# Substitutions in a minibinder against a TMhelix containing protein

The target is a TMhelix containing protein.

Target sequence: MNEWLKTNGLTLLLVMGSAVSVYTSIHSNQKALQIEVYEIAAHVKSVDRKVEGMPVLEQRIVANENGIGELKPIMANLAKGVNALNVTLAKMEGKLASK

Starting binder sequence: SHNEKVQAKSRAYAKKEKRLLKQAAKVIAQLYSGEGDPDELIRKARRVSRKAKKQLKKEQAIVKQLIILKLQDIIELDPDDEEAKARLAALLNQ

Backbone model:
């Protein structure tokens, strides 16, 4: 066997093995990055849909708060009126019954 | 719009309340003045009281519904709001 070829043959195999290993690693990383980019894009789309819906929900919350705030005083006033009427009725019925 | 519908409903209820309270005040004034048939005035006062109580129940139901809808929207914005979930559960159990 040629000593030169035996020594350089081993070096060539190591260089080719390293080149294949680097190539395989680059392609694996590219595939992993493509999957990650796709997952990020899907996540961004999901967040964008939620953000688009938030103003409608906030408007409904405010509208319902305003409705509650307007109706509660109306309820309190009506309850006071009913109570005053019922107190007056009880007083007048008591007077009529004692006669 | 939802806000316009809620405000329109609120105005309608305020108008009906004003009518019922005016009728109640008139009957009370007539009872104190001694004018008219007291038995007829008492019957009229009972009728106004029944209408007002019925209207009050309607108003309470609408307010409860608005609170439920508000809490549902709050929970949709923040699913981790345990206080809103507890308040909603309490209202639904009434």
């Amino acid at each position: 066997m040629n000593e030169w070829l035996k020594t350089n043959g081993l070096t060539l195999l190591l260089v080719m093995g390293s080149a294949v290993s680097v190539y395989t690693s680059i392609h694996s990383n590219q595939k992993a990055l493509q999957i990650e980019v796709y997952e990020i894009a899907a996540h961004v789309k999901s967040v964008d849909r939620k953000v688009e819906g938030m103003p409608v929900l906030e408007q409904r919350i405010v509208a319902n708060e305003n409705g509650i705030g307007e109706l509660k005083p109306i309820m309190a006033n009506l309850a006071k009126g009913v109570n005053a009427l019922n107190v007056t009725l009880a007083k007048m019925e008591g007077k009529l019954a004692s006669k | 719009s939802h806000n316009e519908k809620v405000q329109a409903k609120s105005r309608a209820y305020a108008k009906k309340e004003k009518r019922l309270l005016k009728q109640a005040a008139k009957v009370i004034a007539q009872l104190y003045s001694g004018e008219g048939d007291p038995d007829e005035l008492i019957r009229k006062a009972r009728r106004v009281s029944r209408k007002a109580k019925k209207q009050l129940k309607k108003e309470q139901a609408i307010v409860k519904q608005l609170i439920i809808l508000k809490l549902q929207d709050i929970i949709e914005l923040d699913p981790d709001d345990e206080e809103a979930k507890a308040r909603l559960a309490a209202l639904l159990n009434q």

Every structure described here, and every gain, loss or tie, is computed rather than measured.

## 1. K53R/L66V

Both substitutions lie in the binder's second helix, where K53 rests against target V82 and L66 covers target G67 and I68. The mutant scores below the starting design and is set aside.

R53 only grazes target V82 and N86, while V66 meets target N64 and I68 but leaves G67. Glycine creates a hollow on a helix surface, which leucine may fill better than the shorter valine, though either substitution could be responsible.

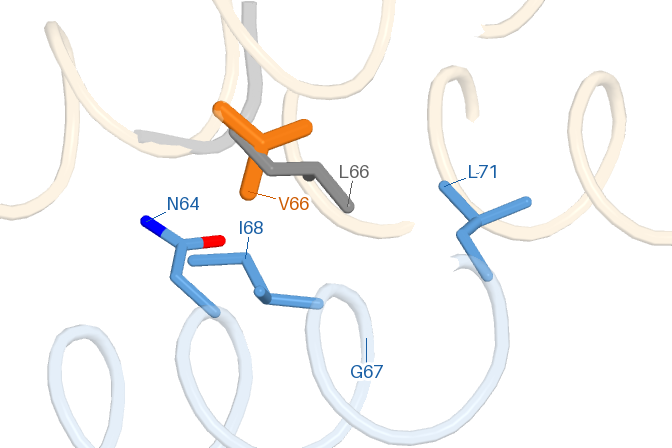
Binder L66V with target N64, G67, I68 and L71; in the close-ups, old side chains are gray, new ones orange and target residues blue. In every panel, a dashed line is a polar contact in that particular model; the text counts only contacts that most of the models share.

## 2. I28L/Y32Q

In the binder's first helix, I28 contacts target L85 and T88, and Y32 lies against target T88 and M92. Predicted affinity rises, and this mutant becomes the best design so far.

L28 keeps the isoleucine's partners and adds target A84, whereas Q32 just brushes target T88. Leucine's shape may suit this patch better. Distant contacts also shift, with binder Q7 replacing H2 as the hydrogen-bond partner of target N64, so the cause need not be local.

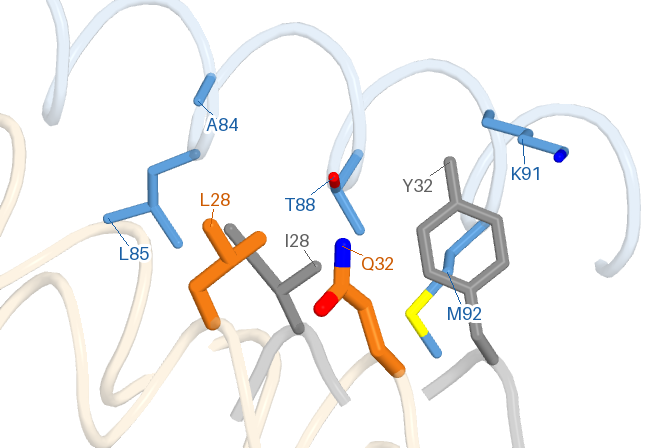
Binder I28L/Y32Q beside target A84, L85, T88, K91 and M92.

## 3. Q32L/V48L

Binder Q32 has only a marginal contact with target T88, and V48, in the second helix, sits against target L85. With leucine at both positions, the mutant scores below the best design so far.

L32 reaches target M92, but L48 finds no stable partner on the target. Losing the valine's fit against target L85 plausibly outweighs the new contact: a longer hydrophobic side chain does not necessarily reach the same surface.

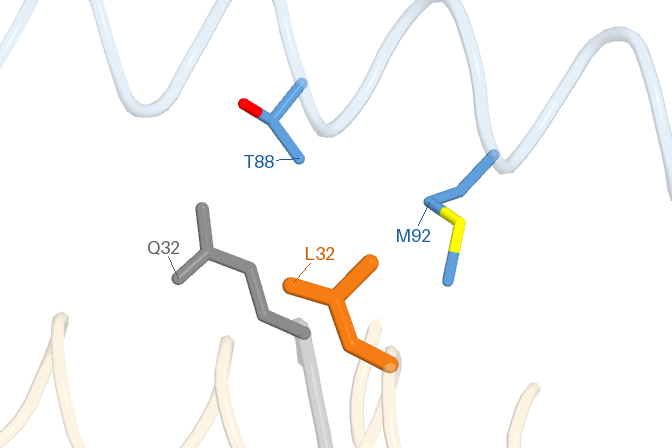
Binder Q32L with target T88 and M92.

## 4. E59N/D73L

In the second helix, E59 touches target M75, while D73 lies against target L57, R60 and I61 and forms a salt bridge with that arginine. Predicted affinity falls.

N59 still touches target M75. L73 stays against target R60 and I61 but cannot pair with a charge, and the nearby bridge from binder K70 to target E65 also disappears. The lost ion pairs are the likeliest cost.

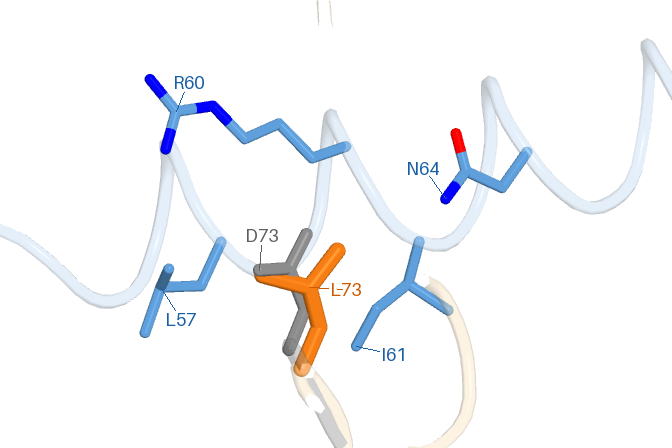
Binder D73L among target L57, R60, I61 and N64.

## 5. K70Q/E76T

Late in the second helix, K70 leans on target I61 and makes a salt bridge with target E65, and E76 contacts target L57. This pair scores below the best design so far.

T76 preserves the contact with target L57. Q70 stays on target I61 and hydrogen-bonds to its backbone, but gives up target E65. A neutral hydrogen bond may be a poor exchange for the charge pair.

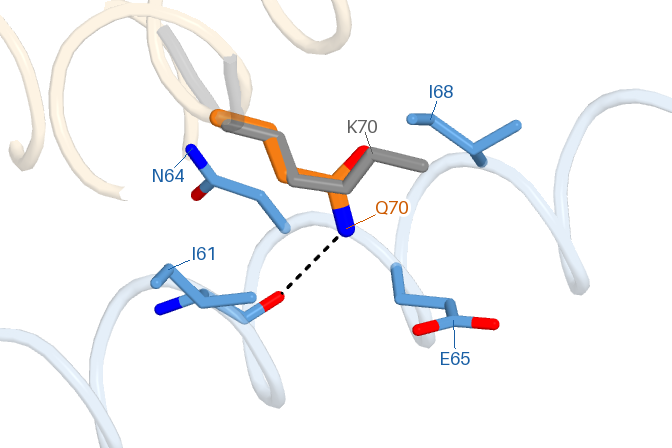
Binder K70Q near target I61, N64, E65 and I68.

## 6. E59N/D73E

Binder E59, next to target M75, again becomes asparagine, while D73, the salt-bridge partner of target R60, keeps its charge and grows by one methylene. The result is a fall in predicted affinity.

N59 retains its contact. E73 still lies against target L57, R60 and I61, but hydrogen-bonds to target N64 instead of forming the bridge. This suggests that position 73 needs its charge at a particular distance from the backbone, although E59N could contribute.

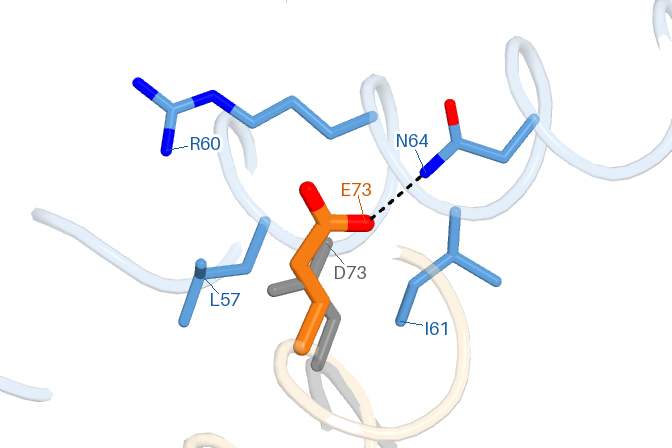
Binder D73E with target L57, R60, I61 and N64.

## 7. A24F/E76F

A24, in the first helix, scarcely reaches target L85, and E76, in the second, rests on target L57. The double phenylalanine mutant scores below the best design so far.

F24 spreads over target G81, V82 and L85, and F76 remains on target L57. Meanwhile, binder E17 loses target M75 and binder K18 loses target I74. The added bulk may displace the first helix, buying local contact at the expense of contacts farther along.

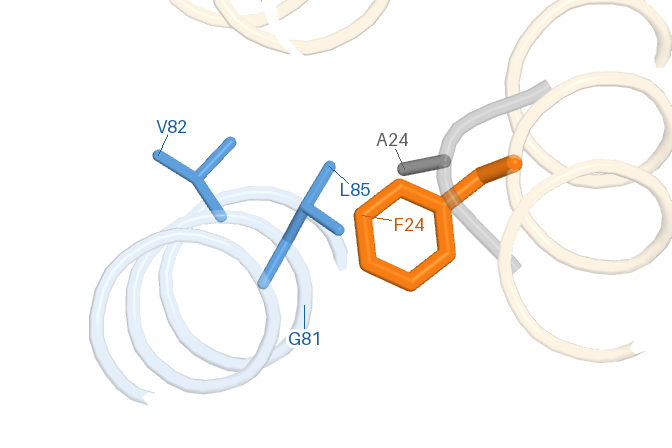
Binder A24F facing target G81, V82 and L85.

## 8. A14E/I42H

A14, in the first helix, sits at the fringe of target E70, L71 and I74, while I42, in the second, presses against target L89. Predicted affinity falls sharply.

E14 contacts target I74, and H42 keeps target L89 while adding a hydrogen bond to target E93. These contacts alone do not explain so large a loss. Possible costs are an acid placed near target E70 and a polar ring beside a leucine.

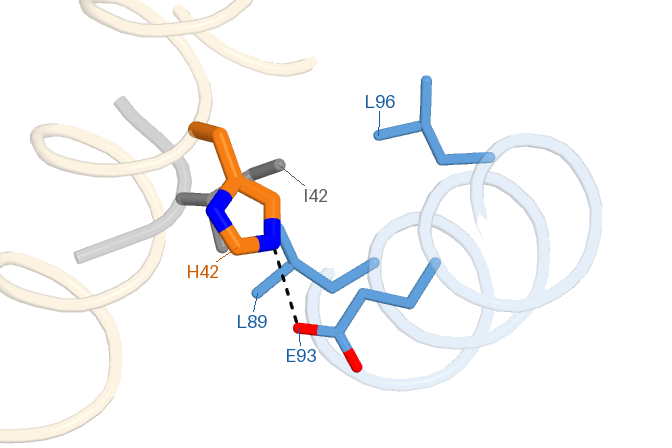
Binder I42H alongside target L89, E93 and L96.

## 9. L28R/Q32E

Binder L28 covers target A84, L85 and T88, and Q32, one turn along, skims that same threonine. The mutant scores above the best design so far and takes its place.

R28 keeps the leucine's partners and adds a hydrogen bond to target T88, against which E32 now settles too. Arginine probably suits this site because its aliphatic stem can cover nonpolar surface while its tip engages the hydroxyl. The share owed to each substitution is unknown.

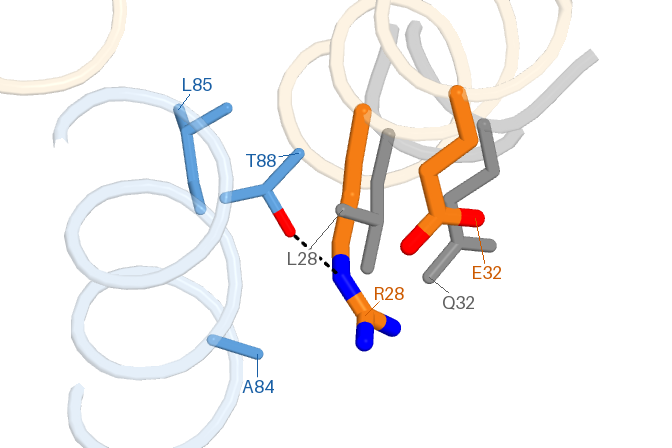
Binder L28R/Q32E with target A84, L85 and T88.

## 10. L66I/L77P

In the second helix, L66 lies across target N64, G67 and I68, and L77 contacts target M54, L57 and I61. Replacing both gives a mutant that scores far below the best design so far.

The complex cannot be modelled reliably, so there are no new contacts to interpret. Proline lacks a backbone amide hydrogen and may distort the end of the helix, while β-branched isoleucine may fit poorly over target G67, as suspected for valine.

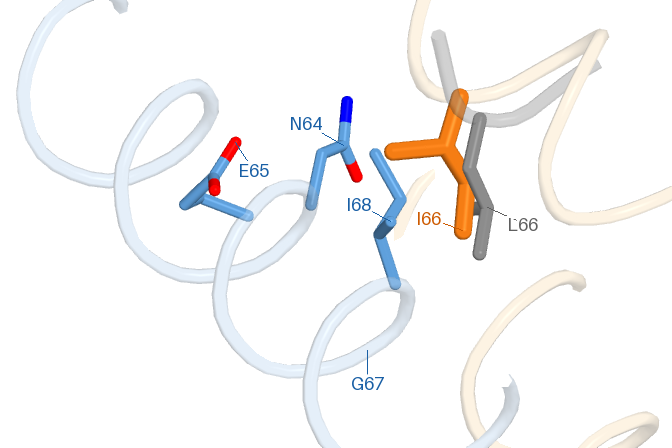
Binder L66I, laid onto the earlier design's pose, with target N64, E65, G67 and I68.

## 11. V63R/D73L

V63, midway along the second helix, touches target L71 and K72, and D73 contacts target L57 and I61 while pairing with target R60. Predicted affinity falls for this combination.

R63 extends across target I68, L71 and M75, bringing a charge to a hydrophobic patch, and L73 again forfeits the salt bridge. Every replacement of D73 has accompanied a loss, which points to the value of that bridge, though none is tested alone.

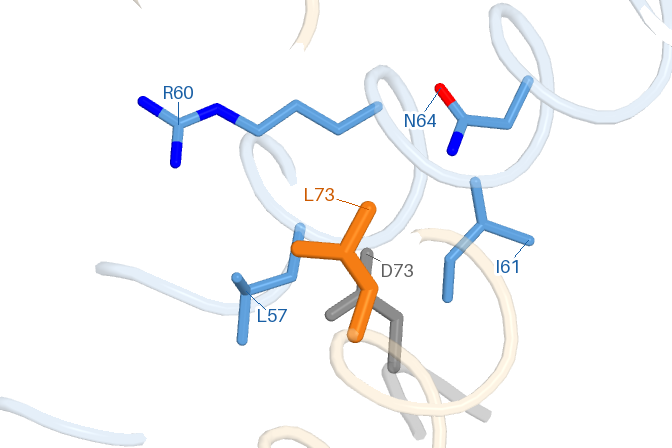
Binder D73L beside target L57, R60, I61 and N64.

## 12. N3A/A14Y

Near the binder's amino terminus, N3 rests against target R60, and A14 makes only glancing contact with target L71 and I74. The mutant scores about level with the best design so far and is not kept.

A3 merely grazes target A63, and Y14 reaches target I74. Binder H2 takes over contacts with target R60 and N64, while binder E17 and A52 lose target L78. Gains and losses appear to cancel.

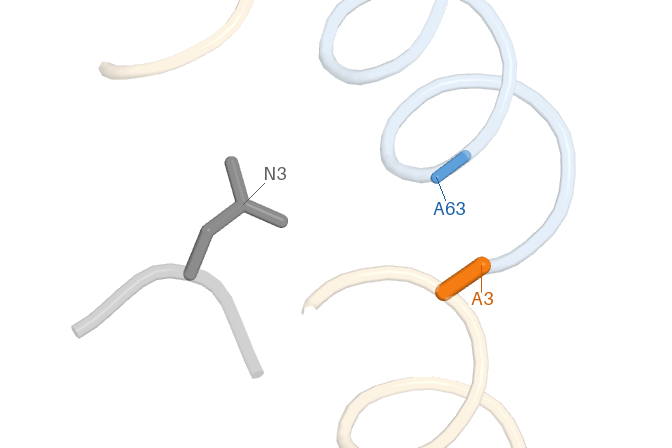
Binder N3A near target A63, with the old binder laid onto the new pose.

## 13. R28I/I67D

Binder R28 spans target A84, L85 and T88, hydrogen-bonding to the last, and I67, in the second helix, meets target I68. Predicted affinity is essentially unchanged, so R28 and I67 stay.

I28 holds target A84 and L85, but both it and binder E32 lose target T88. D67 remains against target I68. The contacts do not explain this tolerance, which cautions against treating the arginine's hydrogen bond as essential.

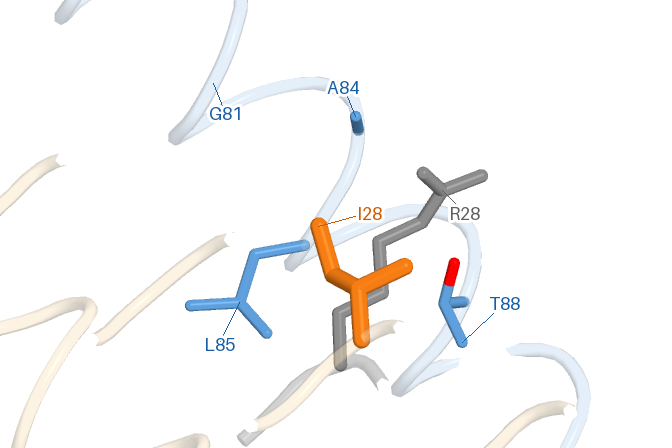
Binder R28I with target G81, A84, L85 and T88.

## 14. E17S/E59N

E17, in the first helix, lies on target I74 and L78, and E59, in the second, on target L71 and M75. Predicted affinity rises, and both substitutions are carried forward.

S17 hardly reaches the glutamate's former partners, while N59 keeps its own. With no contact added, the likely benefit is the removal of charge from a nonpolar surface, where a carboxylate sheds water without compensation. E59N also appears in mutants 4 and 6, hinting that those losses arise at position 73, but its own effect is never isolated.

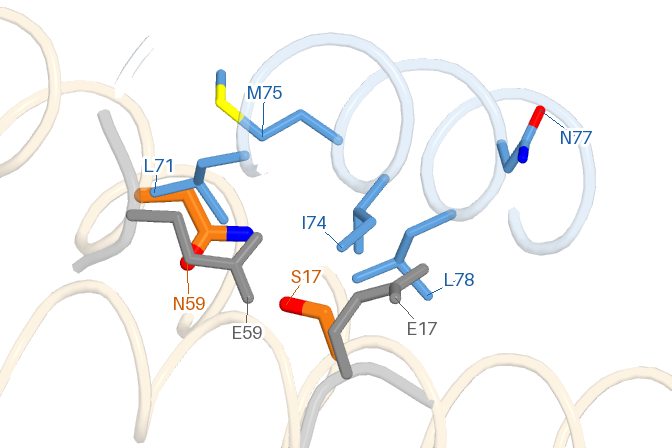
Binder E17S/E59N around target L71, I74, M75, N77 and L78.

## 15. S17Y/L66S

Binder S17 is only just in contact with target I74 and L78, whereas L66 sits against target N64, G67 and I68. This mutant scores far below the best design so far.

No trustworthy bound arrangement emerges. Serine would remove the hydrophobic cover over target G67 and I68, and tyrosine might crowd the interface. Valine, isoleucine and serine at position 66 all accompany losses, making the missing leucine the common suspect.

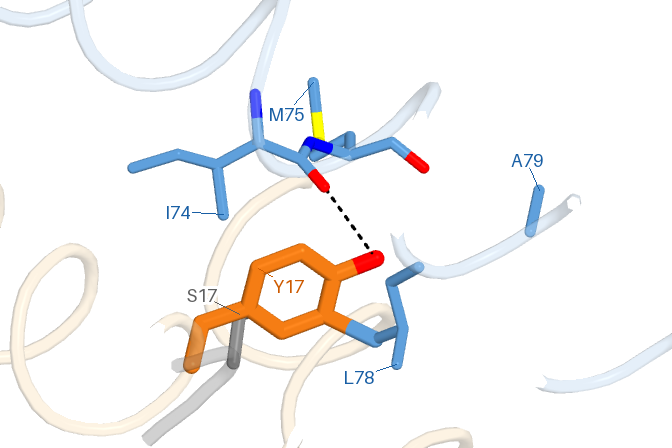
Binder S17Y, laid onto the earlier design's pose, with target I74, M75, L78 and A79.

## 16. I67S/L77D

Two hydrophobic residues of the second helix become polar: I67, which contacts target I68, and L77, which contacts target M54 and L57. Predicted affinity holds roughly steady, and neither substitution is adopted.

S67 retains only a trace of its contact, and D77 sits near the like charge of target E58. Both changes look unfavorable, so the contacts leave the tie unexplained. Since L77 seems dispensable, the loss in mutant 10 more likely reflects proline itself or L66I.

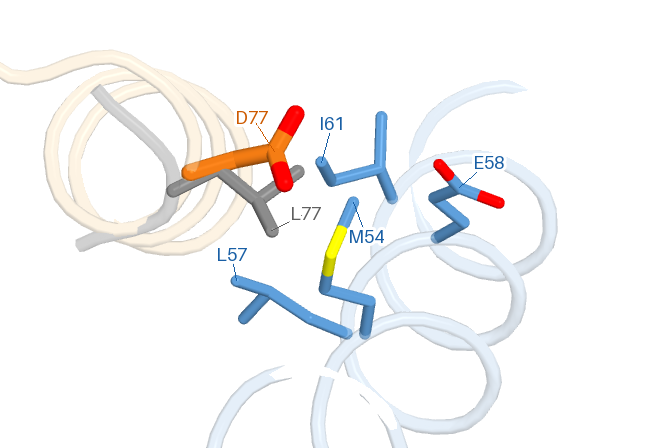
Binder L77D near target M54, L57, E58 and I61.

## 17. E32K/R46Q

Binder E32 now touches and hydrogen-bonds to target T88, and R46, in the second helix, forms a salt bridge with target E93. The mutant scores about even with the best design so far, which is retained.

K32 largely withdraws from target T88, while Q46 keeps hold of target E93 through a hydrogen bond. These polar interactions may be exposed enough for water to compete, leaving them little net value.

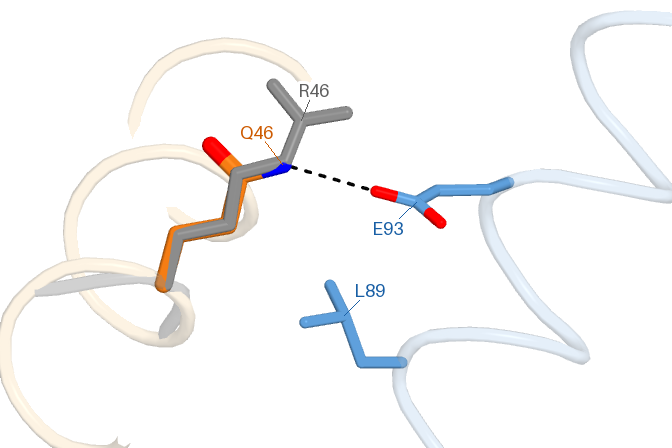
Binder R46Q with target L89 and E93.

## 18. A45F/V63Y

In the second helix, A45 sits against target L89 and V63 against target L71. With aromatic rings at both positions, predicted affinity falls.

F45 contacts target L85, T88, L89 and M92, and Y63 contacts target I68, L71, K72 and M75. However, binder R28 loses target A84 and L85, along with its hydrogen bond to target T88. As in mutant 7, large rings seem to gain surface by displacing existing interactions.

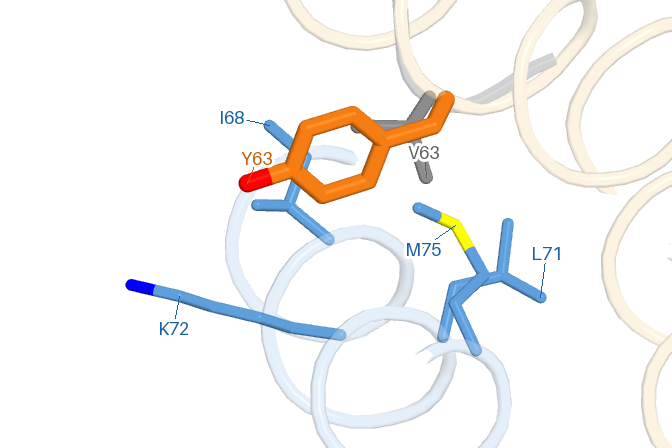
Binder V63Y among target I68, L71, K72 and M75.

## 19. Y13F/L21R

In the first helix, Y13 lightly brushes target L71, and L21 lies on target N77 and L78. There is no appreciable change in predicted affinity, and the mutant is not taken forward.

F13 is as peripheral as the tyrosine, so the hydroxyl probably matters little. R21 keeps both of the leucine's partners, presumably through its aliphatic stem.

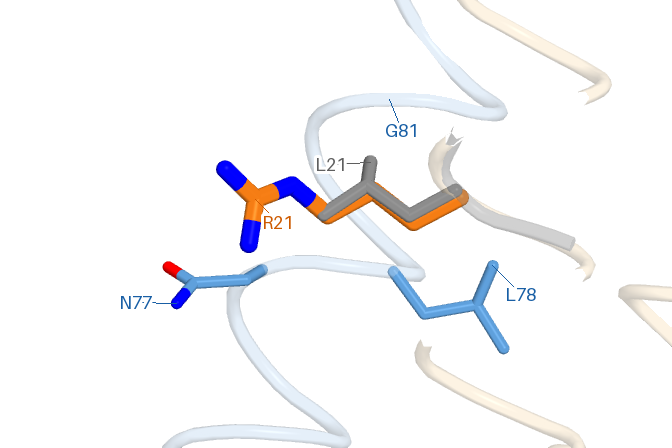
Binder L21R beside target N77, L78 and G81.

## The best design and what the predictions favor

The best design overall is mutant 14, which builds on mutants 2 and 9. It differs from the starting binder by E17S/I28R/Y32E/E59N, scores far above it, and has a confidently predicted interface.

Final binder sequence: SHNEKVQAKSRAYAKKSKRLLKQAAKVRAQLESGEGDPDELIRKARRVSRKAKKQLKKNQAIVKQLIILKLQDIIELDPDDEEAKARLAALLNQ

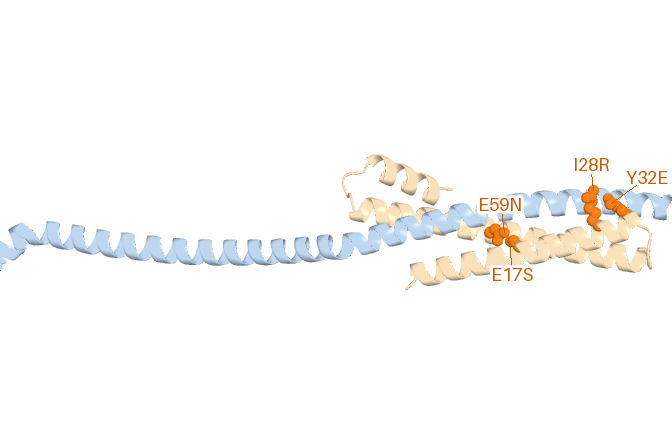
The whole final complex, with the target pale blue, the binder pale orange and the side chains that differ from the start as orange spheres.

The predictions favor two binder helices laid along the target's long hydrophobic stripe, covering it mostly with small and medium aliphatic side chains. The clearest preference is for binder L66 over target G67 and I68. Binder I42 and A45 against target L89, V48 against target L85, and V63 against target L71 also appear worth keeping. Because substitutions come in pairs, each positional preference is an inference.

Charge is favored where it has a well-placed partner, as with binder D73 opposite target R60 and binder K70 opposite target E65. Beside the nonpolar stretch from target L71 to L78, small neutral residues at binder positions 17 and 59 are preferred to a pair of glutamates. Near target T88, binder R28 and E32 do well together, although both can be replaced in mutants that tie, as can the residues at binder positions 3, 13, 21, 46, 67 and 77.

The predictions disfavor shortening or β-branching binder residue 66, neutralizing K70, and lengthening or neutralizing D73. They also argue against proline at 77, the combination of glutamate at 14 with histidine at 42, and bulky rings at 24, 45 or 63, whose extra contacts come with losses elsewhere.